Variants of an antibody Fv against a DUF1353 protein

The target was a DUF1353 domain-containing protein from Rhodobacterales. Its binding site consisted mostly of strands and loops near the start of the chain, with a small contribution from a helix.

Target sequence: MALDTSWCIKGGSRGYVTTRTVTWHLMWKTSPFVLTIPPGREFESSVPRVLQWIWSPDDPYYLKAALIHDTLLENGSRAFEADAQWRAAALSDHAPPLRTTIAFVAMWARRLGQSALGL

The binder was an antibody Fv, with this starting sequence: VH: QVQLQESGAGLVKPSETLSLTCGVAGGSISKYYWSWIRQPPGKGLEWIGEIKSSGSTNYNPSLKSRVTISVDTSKSQFSLKLSSVTAADTAVYYCAREDANIEYRGGFAYWGQGTLVTVSS VL: DIQMTQSPSILSASVGDRVTITCRASQSIYKVLAWYQQKPGKAPTLVIYDASTLHSGVPSRFSGTESGTEFTLTISSLQPDDFATYYCQQLLADHYTFGQGTKLEIK

The two are predicted to dock like this:
Amino acid sequence: MALDTSWCIKGGSRGYVTTRTVTWHLMWKTSPFVLTIPPGREFESSVPRVLQWIWSPDDPYYLKAALIHDTLLENGSRAFEADAQWRAAALSDHAPPLRTTIAFVAMWARRLGQSALGL
Amino acid sequence: QVQLQESGAGLVKPSETLSLTCGVAGGSISKYYWSWIRQPPGKGLEWIGEIKSSGSTNYNPSLKSRVTISVDTSKSQFSLKLSSVTAADTAVYYCAREDANIEYRGGFAYWGQGTLVTVSS
Amino acid sequence: DIQMTQSPSILSASVGDRVTITCRASQSIYKVLAWYQQKPGKAPTLVIYDASTLHSGVPSRFSGTESGTEFTLTISSLQPDDFATYYCQQLLADHYTFGQGTKLEIK
């Protein structure tokens, strides 16, 4: 399967900018809860340094996941919910399922550790 | 080398449907976005819409209610239907391929030769 | 919709002249702009993409620059083959709009 990266380019102040409308159904494939992200939306793909051994911020399989995650956080969604949507979006682009799930679990574990330390 | 060629009827009656096909030779129709662009005689270019091989489409809002673009990957073709035409739809119609990736939007490097469609009684 | 305003509409020039065509976007389009050349009876041909990158086979006398929302196509020394109509196009938003065109004519 060919990965389509034509919906964004490198650019803008945050690293990436959308060049096509991206539509994402929350929770399940045909959910009525839809994110519609217009072209010209700046976003970043960042990975905490301790997690970069699992996946790279510039890995194209995870760019849509980064966009969805960033958008949900900006909209006030709970961080754990944004992480779950990150995983679903990466899988929709055919990211390696085992690696993606390991990354997701690591993201949740990190958040729990930060919460326990008051970070 | 990718080559594109438009075909279809050159004369269409008002209120009927304009129908064109773009044949794609010398390359794969997969993974690219394919567009229709038109130019009324003596006037500028107007982008009509695009499709990729999955069937996903995006249309010019001013034409969206009348436009259907479809793809047949087995025949390496994509097509345009424009309904309820008027004299204002008289134009040269081009098909074109967009090359784009994470680094750049490459624009339309590959165009068909164009075909004139006249809307007349 | 992103409007692309192109100027001038008609430009008269002589062989050897330096000519400049300008295109202004109604909002930021980053570098997502292409320039096309079209001769009568022919399909447009790509000259520049990414605002400033020459398409393969385009002579080096063509160049593109950007400043904010203003984009410029420059021909440093006009040749007979360069008399044509030029269009800019934004490719950022879904409605890939063209400028209205600049006809470059022999003076």
């Amino acid at each position: 399967m060919a990965l389509d990266t034509s919906w964004c380019i490198k650019g803008g102040s945050r690293g990436y900018v959308t060049t096509r409308t991206v539509t994402w159904h929350l929770m399940w494939k045909t959910s009525p809860f839809v994110l519609t992200i217009p072209p010209g939306r700046e976003f970043e793909s960042s990975v905490p340094r301790v997690l970069q051994w699992i996946w790279s911020p510039d890995d194209p399989y995870y760019l849509k996941a980064a966009l969805i995650h960033d958008t949900l956080l900006e909209n006030g969604s709970r961080a754990f919910e944004a992480d779950a949507q990150w995983r679903a979006a990466a899988l929709s682009d055919h990211a390696p399922p085992l690696r993606t799930t390991i990354a997701f679990v690591a993201m949740w574990a990190r958040r729990l550790g930060q919460s326990a330390l008051g970070l | 080398q990718v080559q594109l060629q438009e075909s279809g009827a050159g004369l269409v009656k008002p209120s009927e449907t304009l129908s064109l096909t773009c044949g794609v030779a010398g390359g794969s129709i997969s993974k690219y976005y394919w567009s229709w662009i038109r130019q009324p005689p003596g006037k500028g270019l107007e982008w009509i819409g695009e499709i990729k091989s999955s069937g996903s489409t995006n249309y010019n809002p001013s034409l969206k209610s009348r436009v259907t673009i479809s793809v047949d990957t087995s025949k390496s073709q994509f097509s345009l239907k424009l309904s309820s035409v008027t004299a204002a739809d008289t134009a040269v119609y081009y098909c074109a391929r967009e090359d784009a990736n994470i680094e750049y939007r490459g624009g339309f490097a590959y165009w068909g030769q164009g075909t004139l469609v006249t809307v007349s009684s | 919709d992103i409007q692309m305003t192109q100027s001038p509409s008609i430009l008269s020039a002589s062989v050897g002249d330096r000519v400049t065509i300008t295109c202004r976007a109604s909002q930021s389009i980053y570098k997502v702009l292409a320039w096309y050349q079209q001769k009568p009876g022919k399909a447009p041909t790509l000259v520049i993409y990414d605002a400033s990158t020459l398409h393969s086979g385009v002579p080096s006398r063509f160049s593109g620059t950007e400043s904010g929302t203003e984009f410029t196509l420059t021909i440093s020394s006009l040749q007979p083959d360069d008399f044509a109509t030029y269009y800019c196009q934004q490719l950022l938003a879904d409605h890939y709009t063209f400028g209205q065109g600049t006809k470059l004519e022999i003076k």

Binder residues are marked HC for heavy chain or LC for light chain, and unmarked residues belong to the target. Numbering is sequential along each chain. All structures and binding changes came from computational prediction, and none was measured in the lab.

In the starting model, Arg20 formed salt bridges with HC Glu50 and HC Glu98 and lay against HC Tyr33, while Asp4 paired with HC Lys52. The third HC binding loop, CDR-H3, met the strand from Cys8 to Lys10. Its LC counterpart, CDR-L3, covered the loops around Thr19 and Pro39. Each mutant was built from and compared with the parent sequence, meaning the best design up to that point.

The first mutant changed HC glutamate 103 to aspartate, in CDR-H3, and ranked about the same. Glutamate had both rested against Lys10 and formed a salt bridge with it. The shorter aspartate kept only the bridge, suggesting that the extra packing mattered little. The parent sequence stayed as it was.

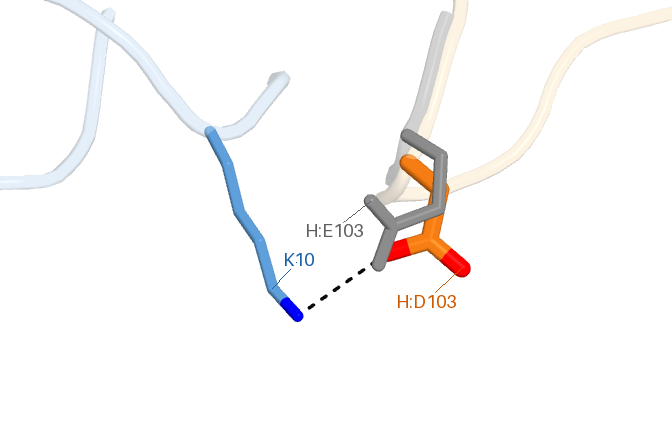
HC glutamate 103 to aspartate beside Lys10, with the old side chain gray, the new one orange and the target blue. The close-ups each come from a single predicted structure, whose polar contacts are dashed; the text goes by what most predictions agree on, which may be fewer bonds.

Changing LC leucine 92 to threonine together with LC aspartate 94 to glutamate was predicted to be very harmful. In CDR-L3, the leucine had lain against Thr19 and Gly40, while the aspartate hydrogen-bonded to the backbone and side chain of Thr21 and touched Pro39. The mutant could not be placed reliably on the target, and neither substitution could be blamed alone.

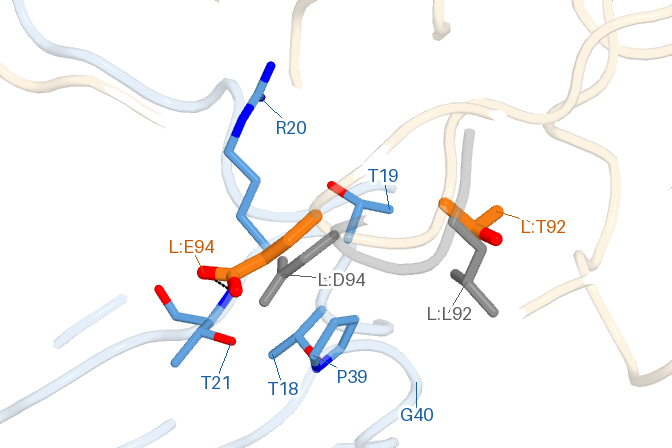
LC leucine 92 to threonine and LC aspartate 94 to glutamate, near Thr19, Thr21, Pro39 and Gly40.

On its own, LC leucine 92 to valine ranked far worse. Its binding position was also uncertain. Valine is hydrophobic too, but like threonine it is shorter and branches next to the backbone, so leucine's reach toward Thr19 and Gly40 was probably important.

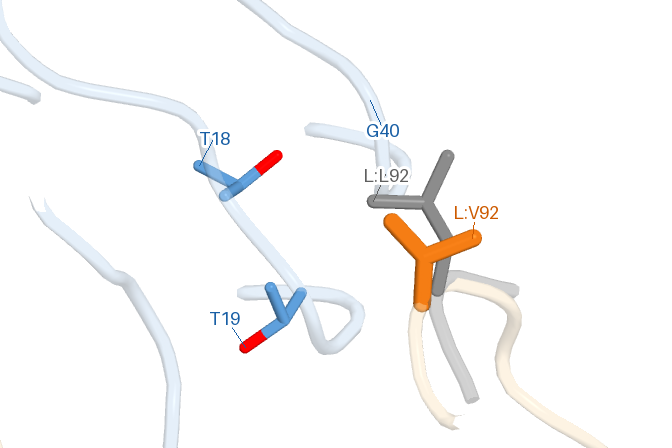
LC leucine 92 to valine, near Thr18, Thr19 and Gly40.

A mutant combining LC leucine 91 to phenylalanine with LC aspartate 94 to glycine was predicted to bind more weakly. Either residue at LC 91 only grazed Thr19. Glycine gave up the hydrogen bonds to Thr21 and most of the contact with Pro39, which seemed the likelier cause, although the pairing left that open.

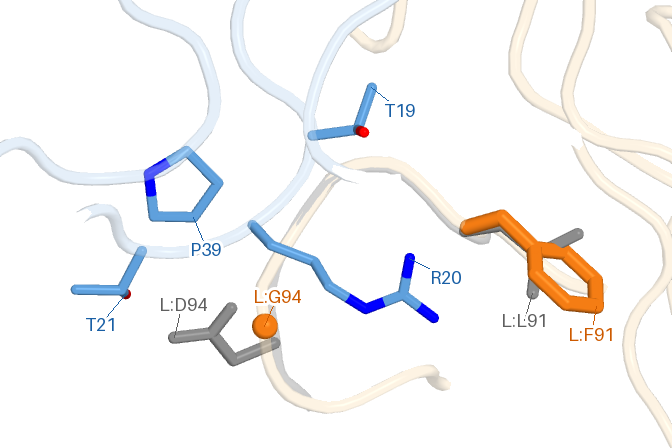
LC leucine 91 to phenylalanine and LC aspartate 94 to glycine, near Thr19, Thr21 and Pro39.

For LC leucine 91 to isoleucine with LC alanine 93 to tryptophan, the predicted effect was strongly negative. The original residues had only brushed Thr19 and Pro39, respectively, and the mutant gave no dependable complex to inspect. Tryptophan's bulk or isoleucine's branching may have disturbed the loop, but the contacts did not explain the loss.

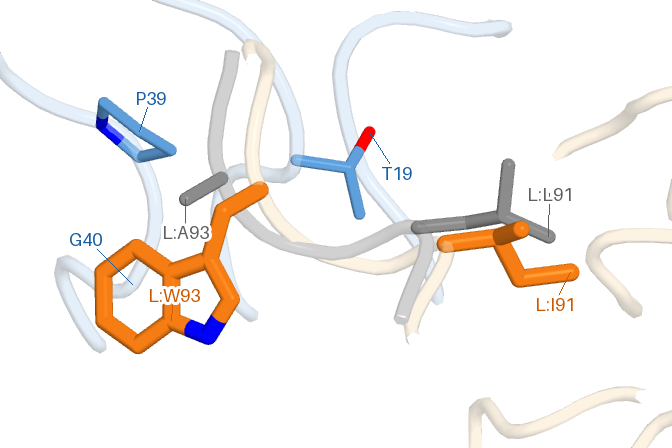
LC leucine 91 to isoleucine and LC alanine 93 to tryptophan, near Thr19, Pro39 and Gly40.

In CDR-L1, changing LC tyrosine 30 to valine was expected to reduce affinity. Tyrosine had spread across Gly12, Val17 and Glu42 and hydrogen-bonded to that glutamate. The mutant's placement was unreliable, but valine, lacking both ring and hydroxyl, presumably could not fill this role. The starting design remained the parent sequence.

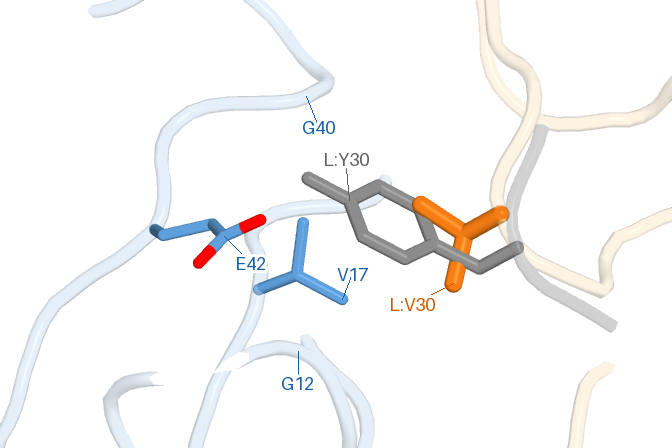
LC tyrosine 30 to valine, near Gly12, Val17 and Glu42.

Back in CDR-H3, HC asparagine 101 to serine was predicted to be harmless. Both small polar residues made only glancing contact with Thr5, Cys8 and Ile9, so little appeared to depend on the choice. With no gain, serine was not kept.

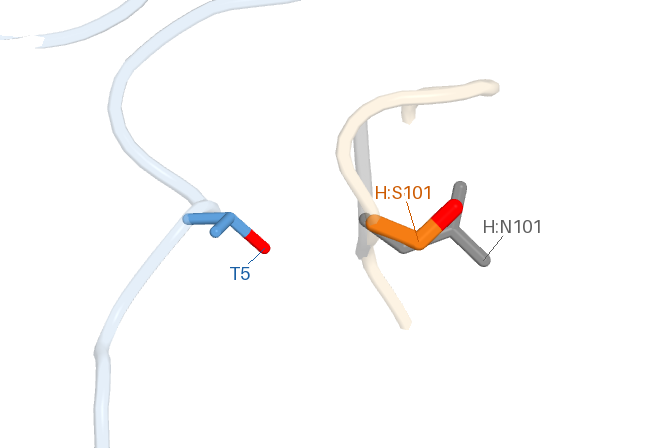
HC asparagine 101 to serine, beside Thr5.

Next door, HC isoleucine 102 to methionine ranked better and entered the parent sequence. Isoleucine had occupied a largely hydrophobic patch of Cys8, Ile9, Tyr16 and Leu63, with its backbone hydrogen-bonded to that of Lys10. Methionine kept that bond, lay against Thr5, Cys8 and Pro60, and added backbone hydrogen bonding to Thr5. LC Lys31 and LC Val32 also settled against Ile9. The gain may therefore have come from how the loops sat as much as from the side chain itself.

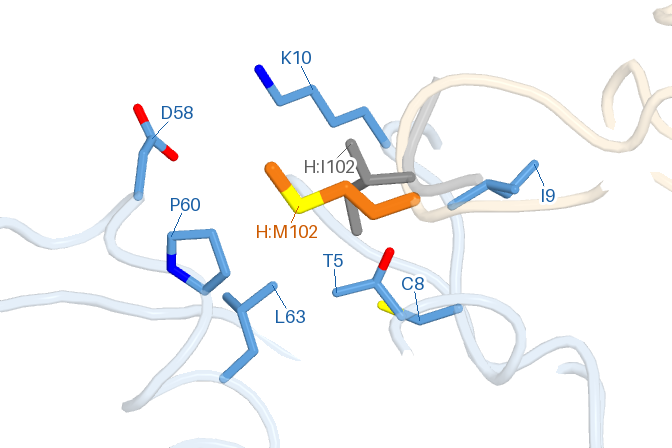
HC isoleucine 102 to methionine, among Thr5, Cys8, Ile9, Lys10, Pro60 and Leu63.

Changing HC methionine 102 to valine gave a mutant predicted to bind more tightly still, and it became the parent sequence. Valine preserved the backbone bonds and the packing with Thr5 and Cys8, left Pro60, and recovered Ile9, Tyr16 and Leu63. Elsewhere, HC Arg105 stopped packing against Thr19. A compact hydrophobic residue apparently fitted the patch while letting the backbone stay close to Thr5.

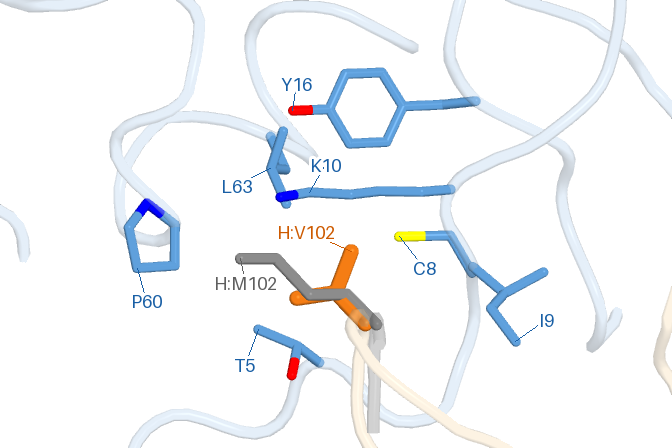
HC methionine 102 to valine, among Thr5, Cys8, Ile9, Tyr16, Pro60 and Leu63.

Further along CDR-H3, HC arginine 105 to histidine had a neutral predicted effect and was not adopted. Arginine had contacted Ile9 and hydrogen-bonded to Thr19, but held its positive charge near Arg20. Histidine scarcely reached Ile9, while LC Asp94 gained packing with Thr21. Relief from repulsion may have offset the lost contacts.

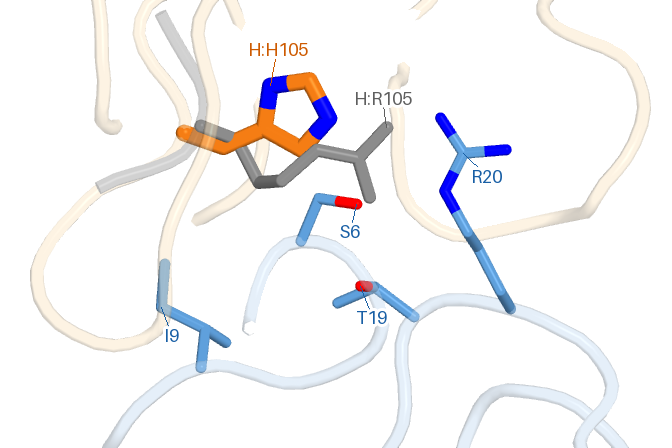
HC arginine 105 to histidine, near Ser6, Ile9, Thr19 and Arg20.

Together, LC alanine 93 to serine and LC tyrosine 96 to leucine were expected to enhance affinity, and both were carried forward. Serine skimmed Pro39, as alanine had, and also Thr19. Leucine gave up tyrosine's hydrogen bond to Arg20 and found no lasting contact, and HC Arg105 lost its bond to the Thr19 side chain. These contacts did not account for the improvement, and neither substitution was tested alone.

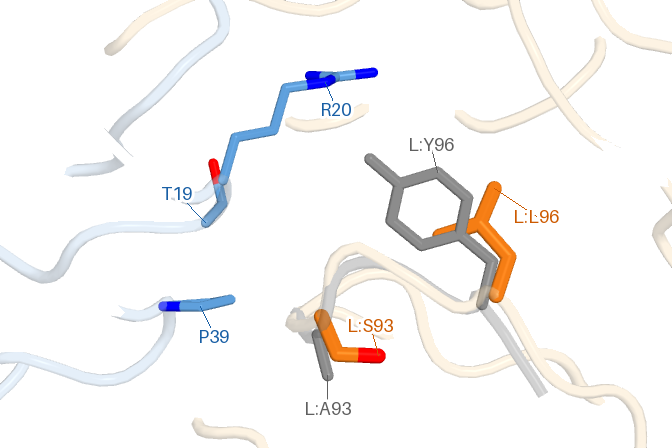
LC alanine 93 to serine and LC tyrosine 96 to leucine, near Thr19, Arg20 and Pro39.

Pairing HC arginine 105 to histidine with LC aspartate 94 to arginine ranked far worse. In the parent sequence, HC Arg105 now touched Thr19 and bonded to its backbone, while LC Asp94 held Thr21. No trustworthy arrangement emerged for the mutant. A long, positive side chain plausibly could not replace aspartate's hydrogen bonding, though this pair did not isolate that effect.

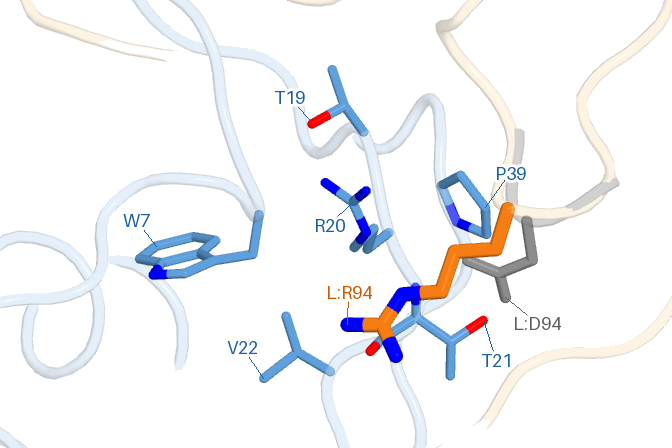
LC aspartate 94 to arginine, overlaid on the parent sequence's pose near Arg20, Thr21 and Pro39.

Made alone in that same parent sequence, HC arginine 105 to histidine was predicted to be helpful and was retained. Where arginine had bonded to the Thr19 backbone, histidine bonded to the Thr19 side chain and the Ser6 backbone, nestling against Ile9 and Thr19. Being mostly uncharged, it probably also suited the nearby Arg20. HC Lys52 gained a hydrogen bond to Ser6, the LC Leu91 backbone bonded to Arg20, and LC Leu92 reached Pro39. Since this substitution had earlier been neutral, its benefit appeared to depend on the changes at LC 93 and LC 96. It also implicated LC Arg94 in the preceding loss.

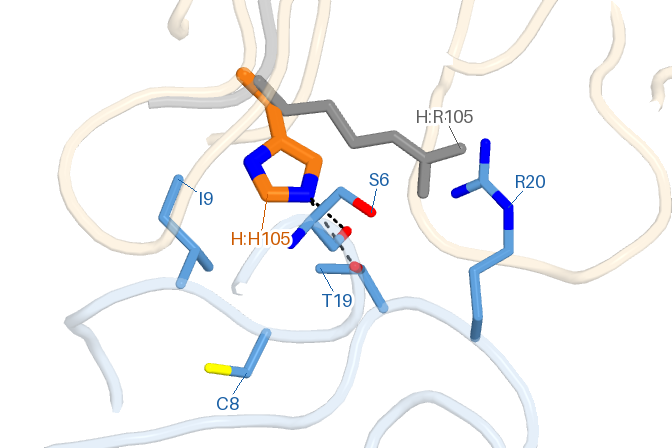
HC arginine 105 to histidine, among Ser6, Cys8, Ile9, Thr19 and Arg20.

With LC aspartate 94 changed to serine, the Fv was predicted to bind far more weakly. Serine kept the hydrogen bond to the Thr21 backbone but lost the side-chain bond and packing. LC Leu92 also left Pro39, and LC Ser93 lost its backbone pairing with Thr19, suggesting that aspartate anchored this whole stretch of loop.

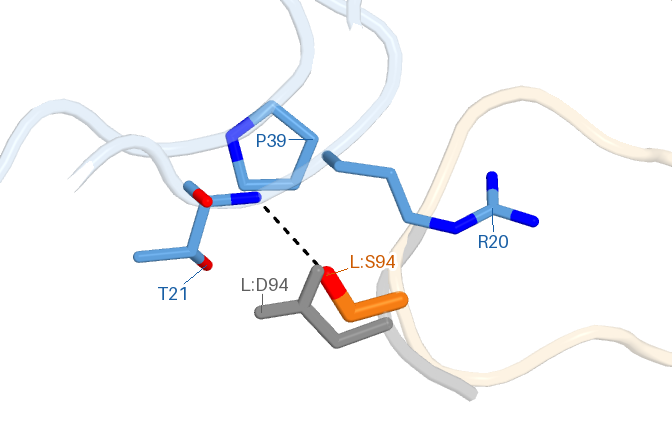
LC aspartate 94 to serine, near Arg20, Thr21 and Pro39.

The predicted effect of HC alanine 100 to glutamine with HC valine 102 to threonine was negative, so neither was kept. Glutamine extended alanine's contact with Ser6, hydrogen-bonding to its backbone and to Thr19, but HC His105 lost its bonds to those same partners. Threonine, shaped like valine but polar, lost Cys8, Ile9, Tyr16 and Leu63, along with the backbone bonding to Thr5. Either competition for partners or a hydroxyl in the hydrophobic patch could have been responsible.

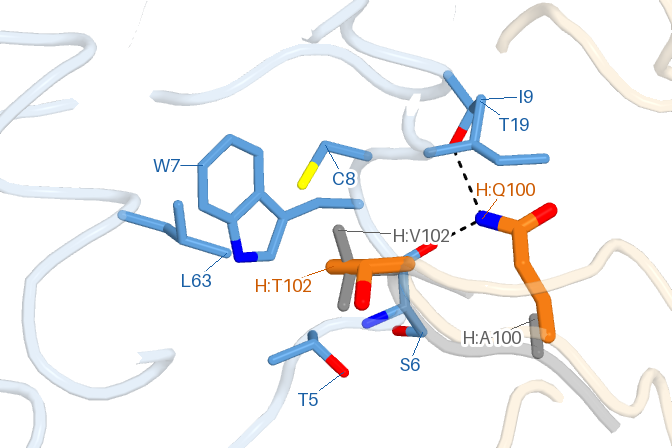
HC alanine 100 to glutamine and HC valine 102 to threonine, near Thr5, Ser6, Cys8, Ile9, Thr19 and Leu63.

The best design overall carried HC Val102, HC His105, LC Ser93 and LC Leu96. It ranked far better than the start, with a confidently predicted interface.

Final sequence: VH: QVQLQESGAGLVKPSETLSLTCGVAGGSISKYYWSWIRQPPGKGLEWIGEIKSSGSTNYNPSLKSRVTISVDTSKSQFSLKLSSVTAADTAVYYCAREDANVEYHGGFAYWGQGTLVTVSS VL: DIQMTQSPSILSASVGDRVTITCRASQSIYKVLAWYQQKPGKAPTLVIYDASTLHSGVPSRFSGTESGTEFTLTISSLQPDDFATYYCQQLLSDHLTFGQGTKLEIK

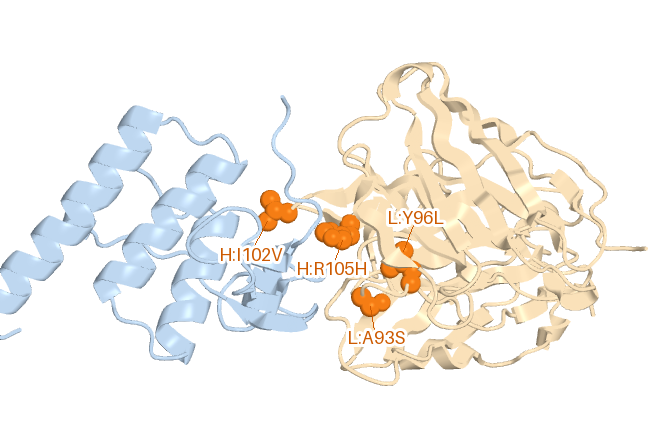
The final complex, with the target pale blue, the binder pale orange and the side chains that differ from the start as orange spheres.

Against this target, the predictions favored a compact hydrophobic residue at HC 102, with its backbone paired to Thr5 and Lys10. They favored aspartate at LC 94 for Thr21, leucine at LC 92 against Thr19, and tyrosine at LC 30 across Val17 and Glu42. Histidine was preferred at HC 105 once LC Ser93 and LC Leu96 were present. Opposite charges faced Arg20, Asp4 and Lys10, though of those partners only HC 103 was varied, and either acid served. The changes to avoid were shortening LC 30 or LC 92 and replacing LC Asp94, and, less certainly because they were tested in pairs, adding bulk at LC 93 or polarity at HC 102.